The target is a four-helix bundle protein, possibly one domain of a longer chain, and the binder is a nanobody. Structures and outcomes alike are computed, not measured, so whether any of these designs really binds is unknown.

Target sequence: MAETELQVILKSMELAEHTLRLTSNCNHYPKKYRFSLVDKMQNKCLGIYESLMEANRTDIRNYKRDRLELQTKAITYCDEMLFYIELSMKLNIINTKSMEYWSKMVKDIKHMAIAWRKKDKDR
Starting nanobody: EVQLVESGGGLVQPGGSLRLSCAASGGLLAVGTVGWFRQAPGKEREFVAAIAPILGLIAYADSVKGRFTISADNSKNTAYLQMNSLKPEDTAVYYCAKIRGSLASDWGQGTLVTVSS

Co-folded model of the target and the binder:
Amino acid sequence: MAETELQVILKSMELAEHTLRLTSNCNHYPKKYRFSLVDKMQNKCLGIYESLMEANRTDIRNYKRDRLELQTKAITYCDEMLFYIELSMKLNIINTKSMEYWSKMVKDIKHMAIAWRKKDKDR
Amino acid sequence: EVQLVESGGGLVQPGGSLRLSCAASGGLLAVGTVGWFRQAPGKEREFVAAIAPILGLIAYADSVKGRFTISADNSKNTAYLQMNSLKPEDTAVYYCAKIRGSLASDWGQGTLVTVSS
Repeated sequence: MAETELQVILKSMELAEHTLRLTSNCNHYPKKYRFSLVDKMQNKCLGIYESLMEANRTDIRNYKRDRLELQTKAITYCDEMLFYIELSMKLNIINTKSMEYWSKMVKDIKHMAIAWRKKDKDR
Repeated sequence: EVQLVESGGGLVQPGGSLRLSCAASGGLLAVGTVGWFRQAPGKEREFVAAIAPILGLIAYADSVKGRFTISADNSKNTAYLQMNSLKPEDTAVYYCAKIRGSLASDWGQGTLVTVSS
């Protein structure tokens, strides 16, 4: 595993743990959002990790297209997650500082996944 | 404040097994993601495996996939590294650490693993 692939997977693990801690706290996320916004956010951050892990395990020589699709799926989930984080701030669930920190985690993963996909595409 | 303490290192023949432990005095869930790293003589410290203890999310270095298994027992506040099919190339001091982003911190003192005939 190249250093970049390892780092993006580790960051996605950290994102998933951070998201679970924040969205499971009823003092922050009201119960009325549990089966809508919270459920979507938790599923998307886990989907980022799962897609990246599966991409890393997908042989580039024989399954290049499948590997690139998994990387694209992770990138798409990052964009969706950024939307949900911003929505959380607009609904006054989190403050601007929390939104910025959380969004930076996602943006870092997105940037790394785009770079990884570009590298694999050129192979 | 969390302190990480490694144990379980030793001398083992090629093909043998060892289980390393990383005890978290302040609680494993409080640590977050815990990783194992190793440093062979004359080489840079390298990543081996990591586990995020709430969800059990796992990552491995390619050199150990299929041979090493990381796990966590939250009731014992301990992360484990089961090392099977050991090779002389696995000889190193093994450290556990807290992983946050790209940074590893709160390193333990390390435990020596020697794989030799």

Residues are numbered sequentially along each chain. In its modelled pose, the starting nanobody lies across the target's helices, mostly through its second CDR. There Ala52 sits on target Met13 and Glu17, Ile54 covers Glu17, Leu20 and Arg21, Leu55 rests on Ala16 and Leu20, and Leu57 reaches Met13 and Tyr49. Backbone hydrogen bonds run from Ile54 and Leu55 to Glu17, and from Ile58 to Tyr49. Around this core, Leu29 in CDR1 makes a backbone hydrogen bond to Arg21, framework Phe47 lies against Leu6 and Leu10, and Gly101 in CDR3 makes a backbone hydrogen bond to Glu14. This design is the first reference. Each mutant is compared with the current reference and replaces it only if it ranks higher.

The first mutant carries tyrosine in place of Gly101, in CDR3. It ranks lower than the reference. Gly101 has no side chain and meets the target through its backbone, hydrogen bonded to Glu14. The model does not place the tyrosine mutant reliably, so the fate of that bond is unknown. One possible reason is that a large aromatic ring is hard to fit where there was only glycine. The starting design remains the reference.

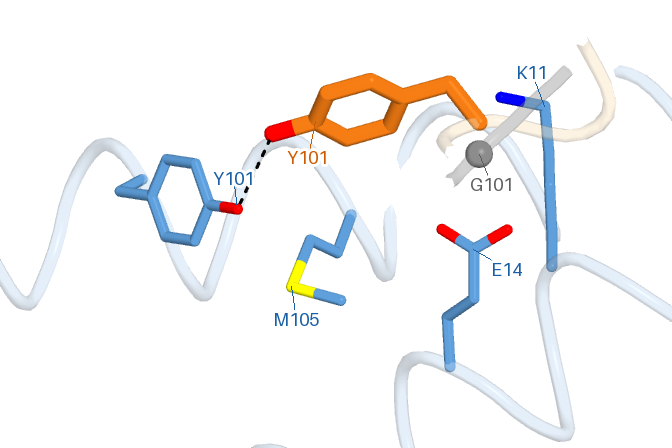
Tyrosine in place of Gly101, with the old side chain in gray, the new one in orange and target residues Lys11, Glu14, Tyr101 and Met105 in blue. Here and below, any dashes link polar atoms that lie close in one sampled model; some don't hold up in repeat predictions, and the text doesn't count them.

The next mutation is leucine in place of Ile51, in CDR2. The modelled interface deteriorates. Ile51 only grazes target Met13, and no dependable pose shows what leucine does instead. The two side chains are equally greasy and equal in size, so the difference probably lies in their branching, to which a closely packed position can be sensitive. The reference is unchanged.

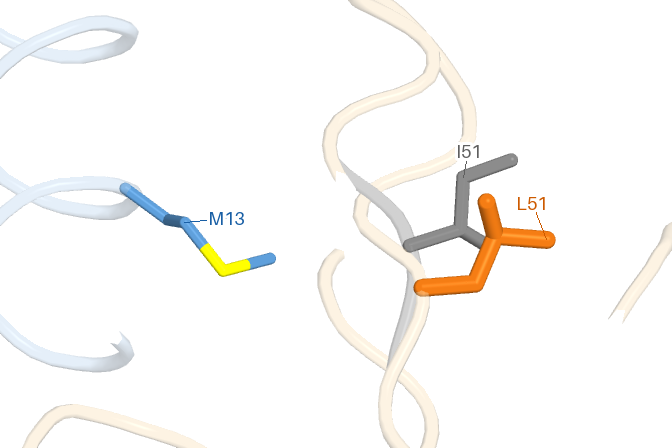
Leucine in place of Ile51, shown with target Met13.

Valine in place of Ile54, also in CDR2, comes next, and predicted affinity falls. Ile54 covers Glu17, Leu20 and Arg21 of the target and hydrogen bonds to Glu17 through its backbone. The mutant's own contacts cannot be read with confidence. Valine is smaller by one carbon, which suggests that it covers less of the greasy surface around Leu20. Ile54 stays.

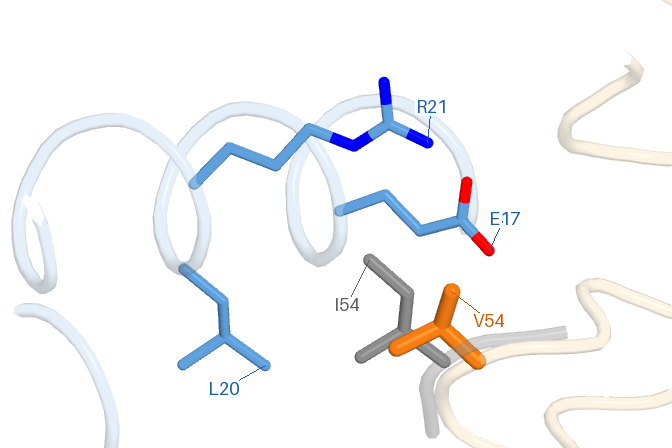
Valine in place of Ile54, near target Glu17, Leu20 and Arg21.

In CDR1, lysine in place of Gly32 gives a mutant that ranks lower. Glycine lies lightly against target Arg21, and the model settles on no clear position for the lysine. A long, charged side chain is probably a poor exchange for a residue that takes up almost no room here. Gly32 is kept.

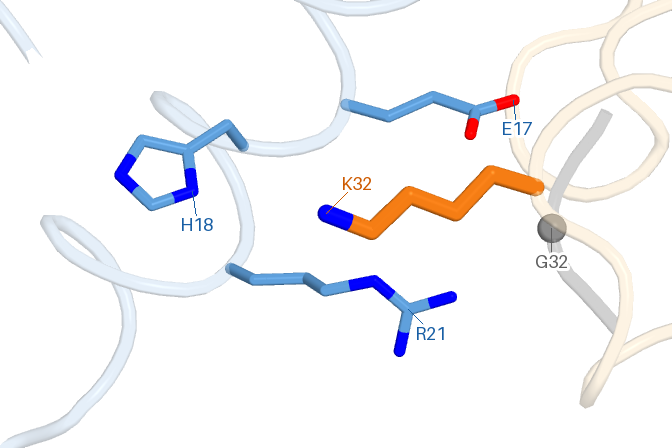
Lysine in place of Gly32, with target Glu17, His18 and Arg21.

Proline in place of Ala52, in CDR2, sends computed binding down. Ala52 is a small contact on Met13 and Glu17 of the target. The proline mutant has no reliable pose of its own, so its contacts remain unknown. Proline's ring stiffens the backbone, and this may disturb a loop that carries much of the interface. Ala52 remains in the reference.

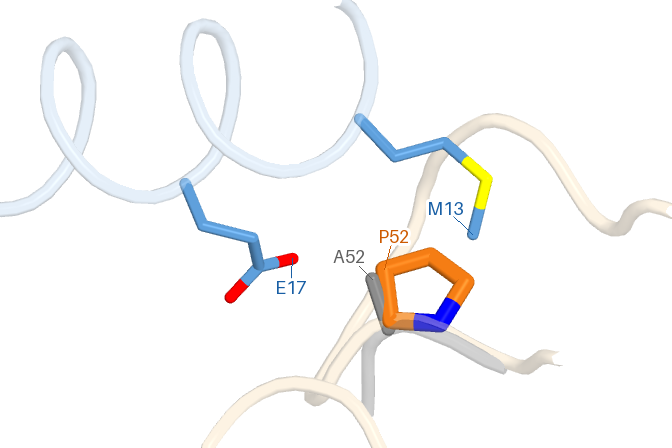
Proline in place of Ala52, laid onto the earlier design's pose beside target Met13 and Glu17.

Serine in place of Leu29, in CDR1, also leaves the mutant ranking below the reference. Leu29 meets Arg21 of the target through a backbone hydrogen bond, which serine could in principle make too, but the mutant's placement is too uncertain to tell. The contacts therefore do not explain the result. Exchanging a large greasy side chain for a small polar one may unsettle the loop itself. Leu29 stays.

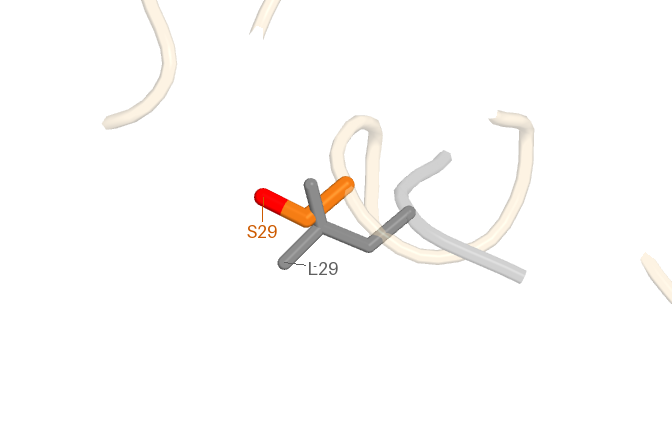
Serine in place of Leu29, with no target residue close enough to be drawn.

The next mutant has valine in place of Ala59, near the end of CDR2. Its modelled interface improves by a large margin. Alanine only skims Ile9, Leu10 and Met13 of the target, whereas valine sits firmly against all three and also against Met1, Leu6 and Met53. These neighbors are all greasy, so the likely gain is extra nonpolar surface buried among them. Val59 is carried forward in the new reference.

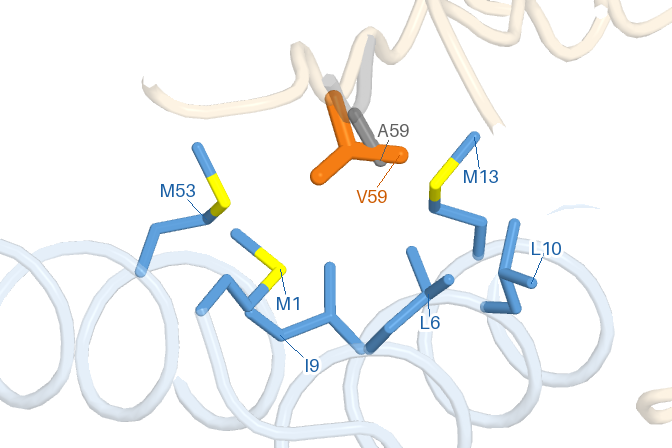
Valine in place of Ala59, among target Met1, Leu6, Ile9, Leu10, Met13 and Met53.

On that background, isoleucine in place of Pro53 lowers predicted affinity. Proline makes slight contact with target Glu17, and isoleucine does no more. The contacts thus offer no explanation, though a greasy side chain beside an acidic one has little to gain. Pro53 is retained.

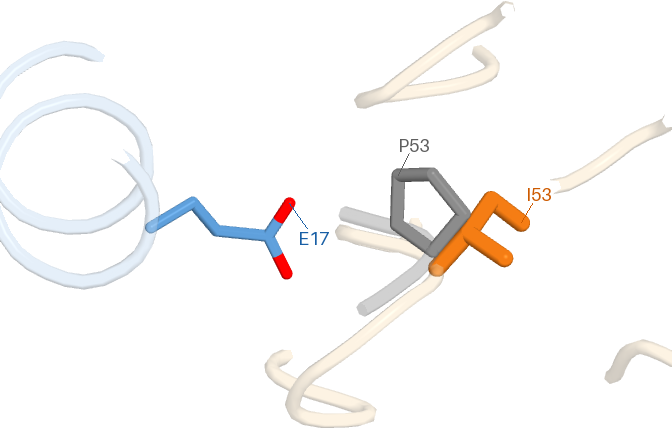
Isoleucine in place of Pro53, next to target Glu17.

Valine in place of Leu57, in CDR2, follows. Computed binding drops sharply. In the reference, Leu57 nestles against Met13, Leu46 and Tyr49 of the target; for valine the model offers no trustworthy arrangement. Valine is shorter, so it probably fills the space among these three residues less well. Leu57 stays in place.

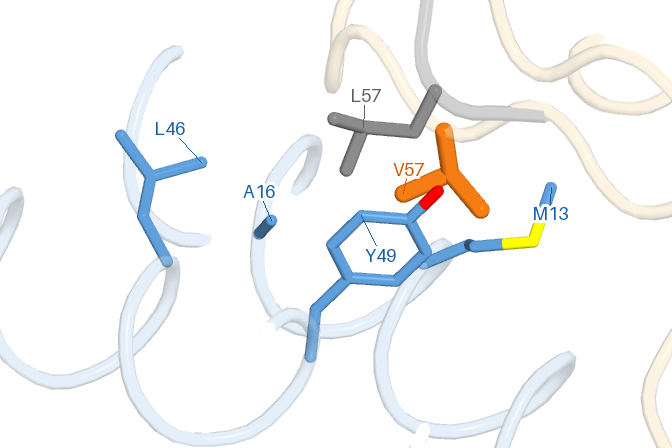
Valine in place of Leu57, laid onto the earlier design's pose near target Met13, Ala16, Leu46 and Tyr49.

Threonine in place of Ile58, its neighbor, makes a mutant that ranks higher than the reference. The backbone hydrogen bond to target Tyr49 is there before and after, and no other contact is seen to change, so the contacts do not account for the gain. Threonine is close to isoleucine in bulk but more polar, which may suit a residue whose side chain has no listed contact with the target. Thr58 joins Val59 in the new reference.

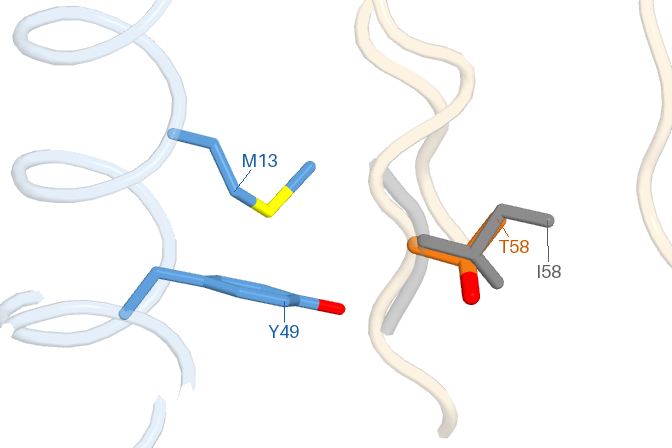
Threonine in place of Ile58, with target Met13 and Tyr49.

Tyrosine in place of Gly101 is then tried again, now on this improved background. The mutant still ranks lower. This time its pose is readable: the backbone hydrogen bond to Glu14 survives, and the new side chain lies against the target's own Tyr101 and hydrogen bonds to it. The binder's Ser102 also gains contact with Lys11 and a backbone hydrogen bond to Glu14. More contacts come with a poorer prediction, and nothing in them says why. Gly101 stays.

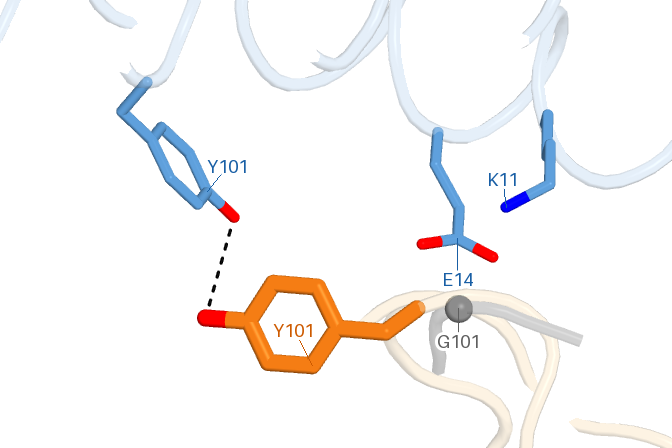
Tyrosine in place of Gly101 on the newer reference, with target Lys11, Glu14 and Tyr101.

Methionine in place of Ala50, at the start of CDR2, causes a steep fall in predicted affinity. Ala50 just brushes Leu10 and Met13 of the target, and the methionine mutant cannot be placed with confidence. Methionine is greasy, as this surface is, so its length is the likelier problem: there may be no room for it. Ala50 is kept.

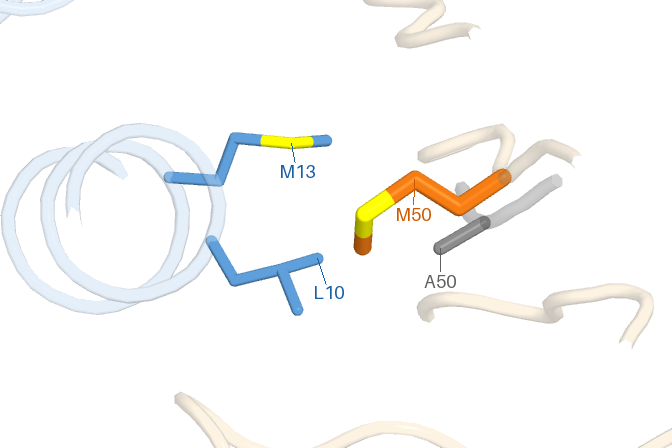
Methionine in place of Ala50, facing target Leu10 and Met13.

Position 52 now receives leucine in place of Ala52, and the modelled interface improves. Leucine touches the same two target residues as alanine, Met13 and Glu17. There are losses nearby: Ile54 gives up its backbone hydrogen bond and its packing against Glu17, and Leu55 gives up its backbone hydrogen bond to the same residue. The larger greasy side chain, set against Met13, presumably outweighs them. The reference now carries Leu52, Thr58 and Val59.

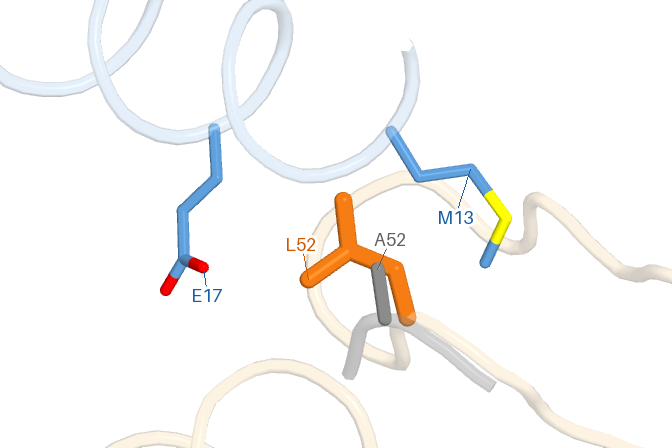
Leucine in place of Ala52, with target Met13 and Glu17.

Tyrosine in place of Leu52 tests a still larger side chain, and computed binding goes down heavily. Tyrosine keeps Glu17 but loses Met13. Elsewhere, Leu29 loses its backbone hydrogen bond to Arg21, Leu55 its contact with Ala16, and Val59 its contact with Met53. The bulky, more polar ring seems not to fit where leucine does. Leu52 remains.

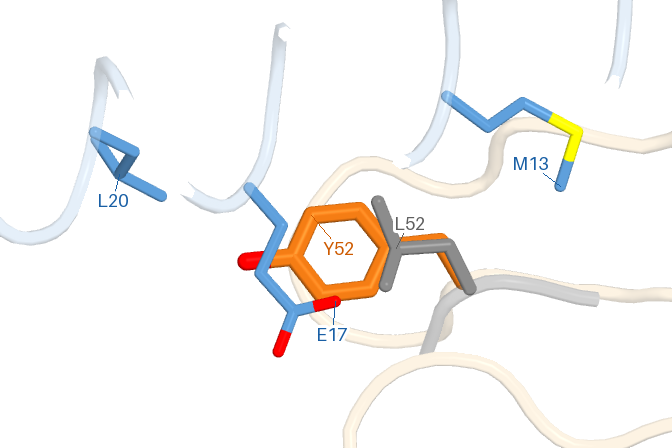
Tyrosine in place of Leu52, near target Met13, Glu17 and Leu20.

Aspartate in place of Gly32, in CDR1, ranks far lower than the reference. It forms a salt bridge with target Arg21 but also lies close to Glu17, which has the same negative charge. Val31 gains a backbone hydrogen bond to Arg21 and Thr33 a hydrogen bond to Glu17, while Leu29 loses its backbone hydrogen bond to Arg21, Leu52 its hold on Met13, and Val59 its contact with Met1. The new polar contacts apparently do not repay what is lost. Gly32 stays.

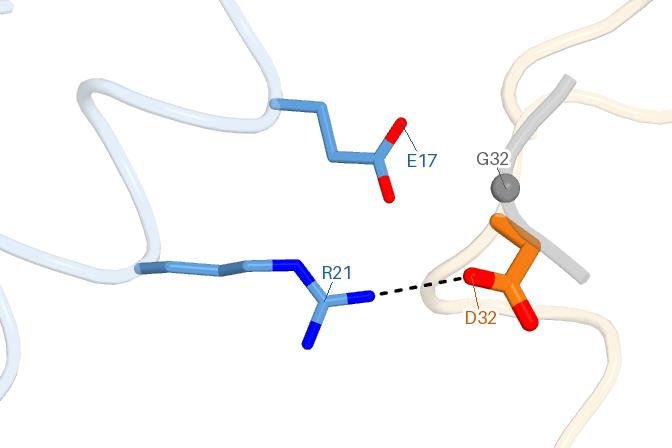
Aspartate in place of Gly32, between target Glu17 and Arg21.

Phenylalanine in place of Leu55, in CDR2, makes the modelled interface much worse. The ring still rests on target Ala16 and Leu20 and even adds Leu46, so the listed contacts do not explain the drop. Crowding by the larger side chain is one possibility. Leu55 is retained.

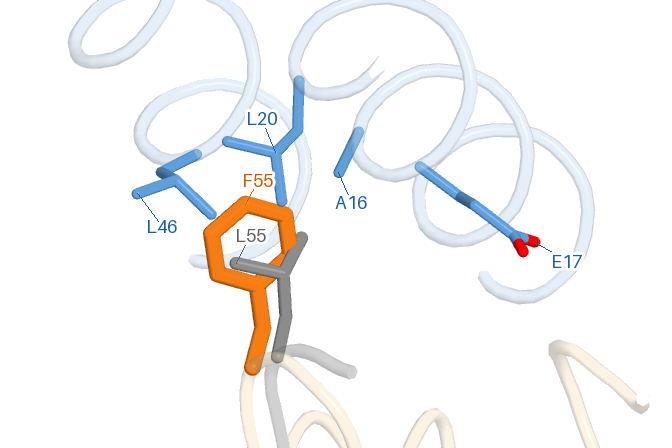
Phenylalanine in place of Leu55, around target Ala16, Glu17, Leu20 and Leu46.

In CDR3, glutamate in place of Ile99 brings a severe decline in predicted affinity. Ile99 lies against Leu10 of the target, while glutamate holds no lasting contact. Leu57 also loses Leu46, and Val59 loses Met1 and Met53. A charged side chain is likely to be unwelcome beside such greasy residues. Ile99 stays.

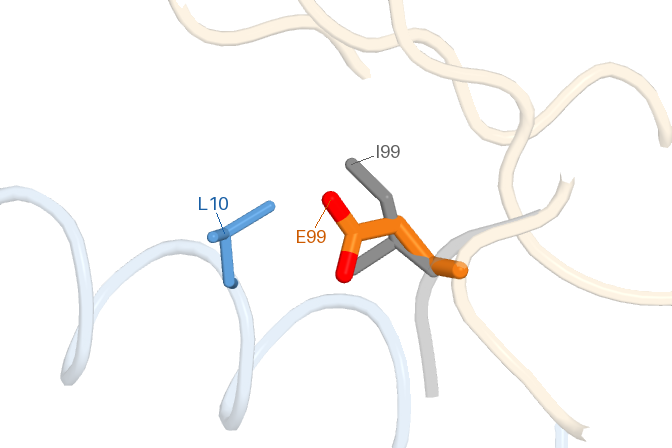
Glutamate in place of Ile99, opposite target Leu10.

Arginine in place of Gly32 returns to CDR1, and the mutant ranks far below the reference. Arginine lies along target Glu17 and forms a salt bridge with it, but its positive charge also comes near that of Arg21. Leu29 loses its backbone hydrogen bond to Arg21, and Val59 its contact with Met1. As with aspartate, one salt bridge does not appear to make up for the disturbance. Gly32 is kept.

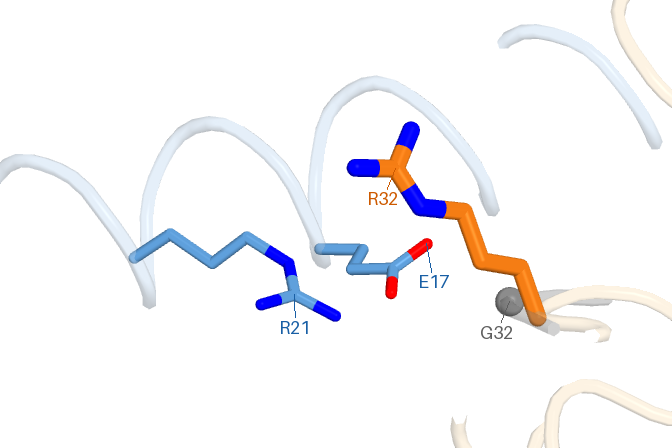
Arginine in place of Gly32, with target Glu17 and Arg21.

The best design overall is therefore the reference with leucine in place of Ala52, threonine in place of Ile58 and valine in place of Ala59. It ranks far higher than the starting design, and its interface is predicted with confidence.

Final nanobody: EVQLVESGGGLVQPGGSLRLSCAASGGLLAVGTVGWFRQAPGKEREFVAAILPILGLTVYADSVKGRFTISADNSKNTAYLQMNSLKPEDTAVYYCAKIRGSLASDWGQGTLVTVSS

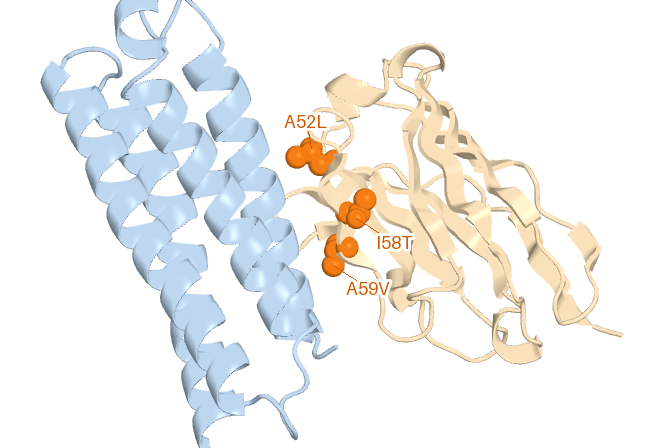
The whole final complex, with the target in pale blue, the binder in pale orange and the side chains that differ from the start as orange spheres.

What this target wants from a binder, as far as the predictions go, is a closely fitted greasy patch from CDR2. Val59 is at its center, among Met1, Leu6, Ile9, Leu10, Met13 and Met53 of the target, and its gain over alanine is the largest of any single mutation here. Leu57, Leu55 and Leu52 extend the patch over Met13, Ala16, Leu20, Leu46 and Tyr49, with Ile54 on Leu20 and, from CDR3, Ile99 on Leu10.

Size matters as much as greasiness. The predictions favor leucine at 52 over alanine, proline and tyrosine, leucine at 57 over valine, leucine at 55 over phenylalanine, and isoleucine at 54 over valine. Position 50 favors alanine over methionine. At 58, threonine is preferred to isoleucine, for reasons the contacts leave open.

Position 32 is best left as glycine: lysine, aspartate and arginine all rank lower, even where a salt bridge forms. Gly101 is likewise favored over tyrosine on both backgrounds tried. A charge at position 99 is also to be avoided. Polar contacts at the rim, such as Arg100 with Glu14, Asp62 with the backbone of Met1, Lys65 with Asn56 and Ser102 with Gln7, appear in the final model, but no mutation tests them, so their worth remains open. An added contact is not by itself a sign of a better design.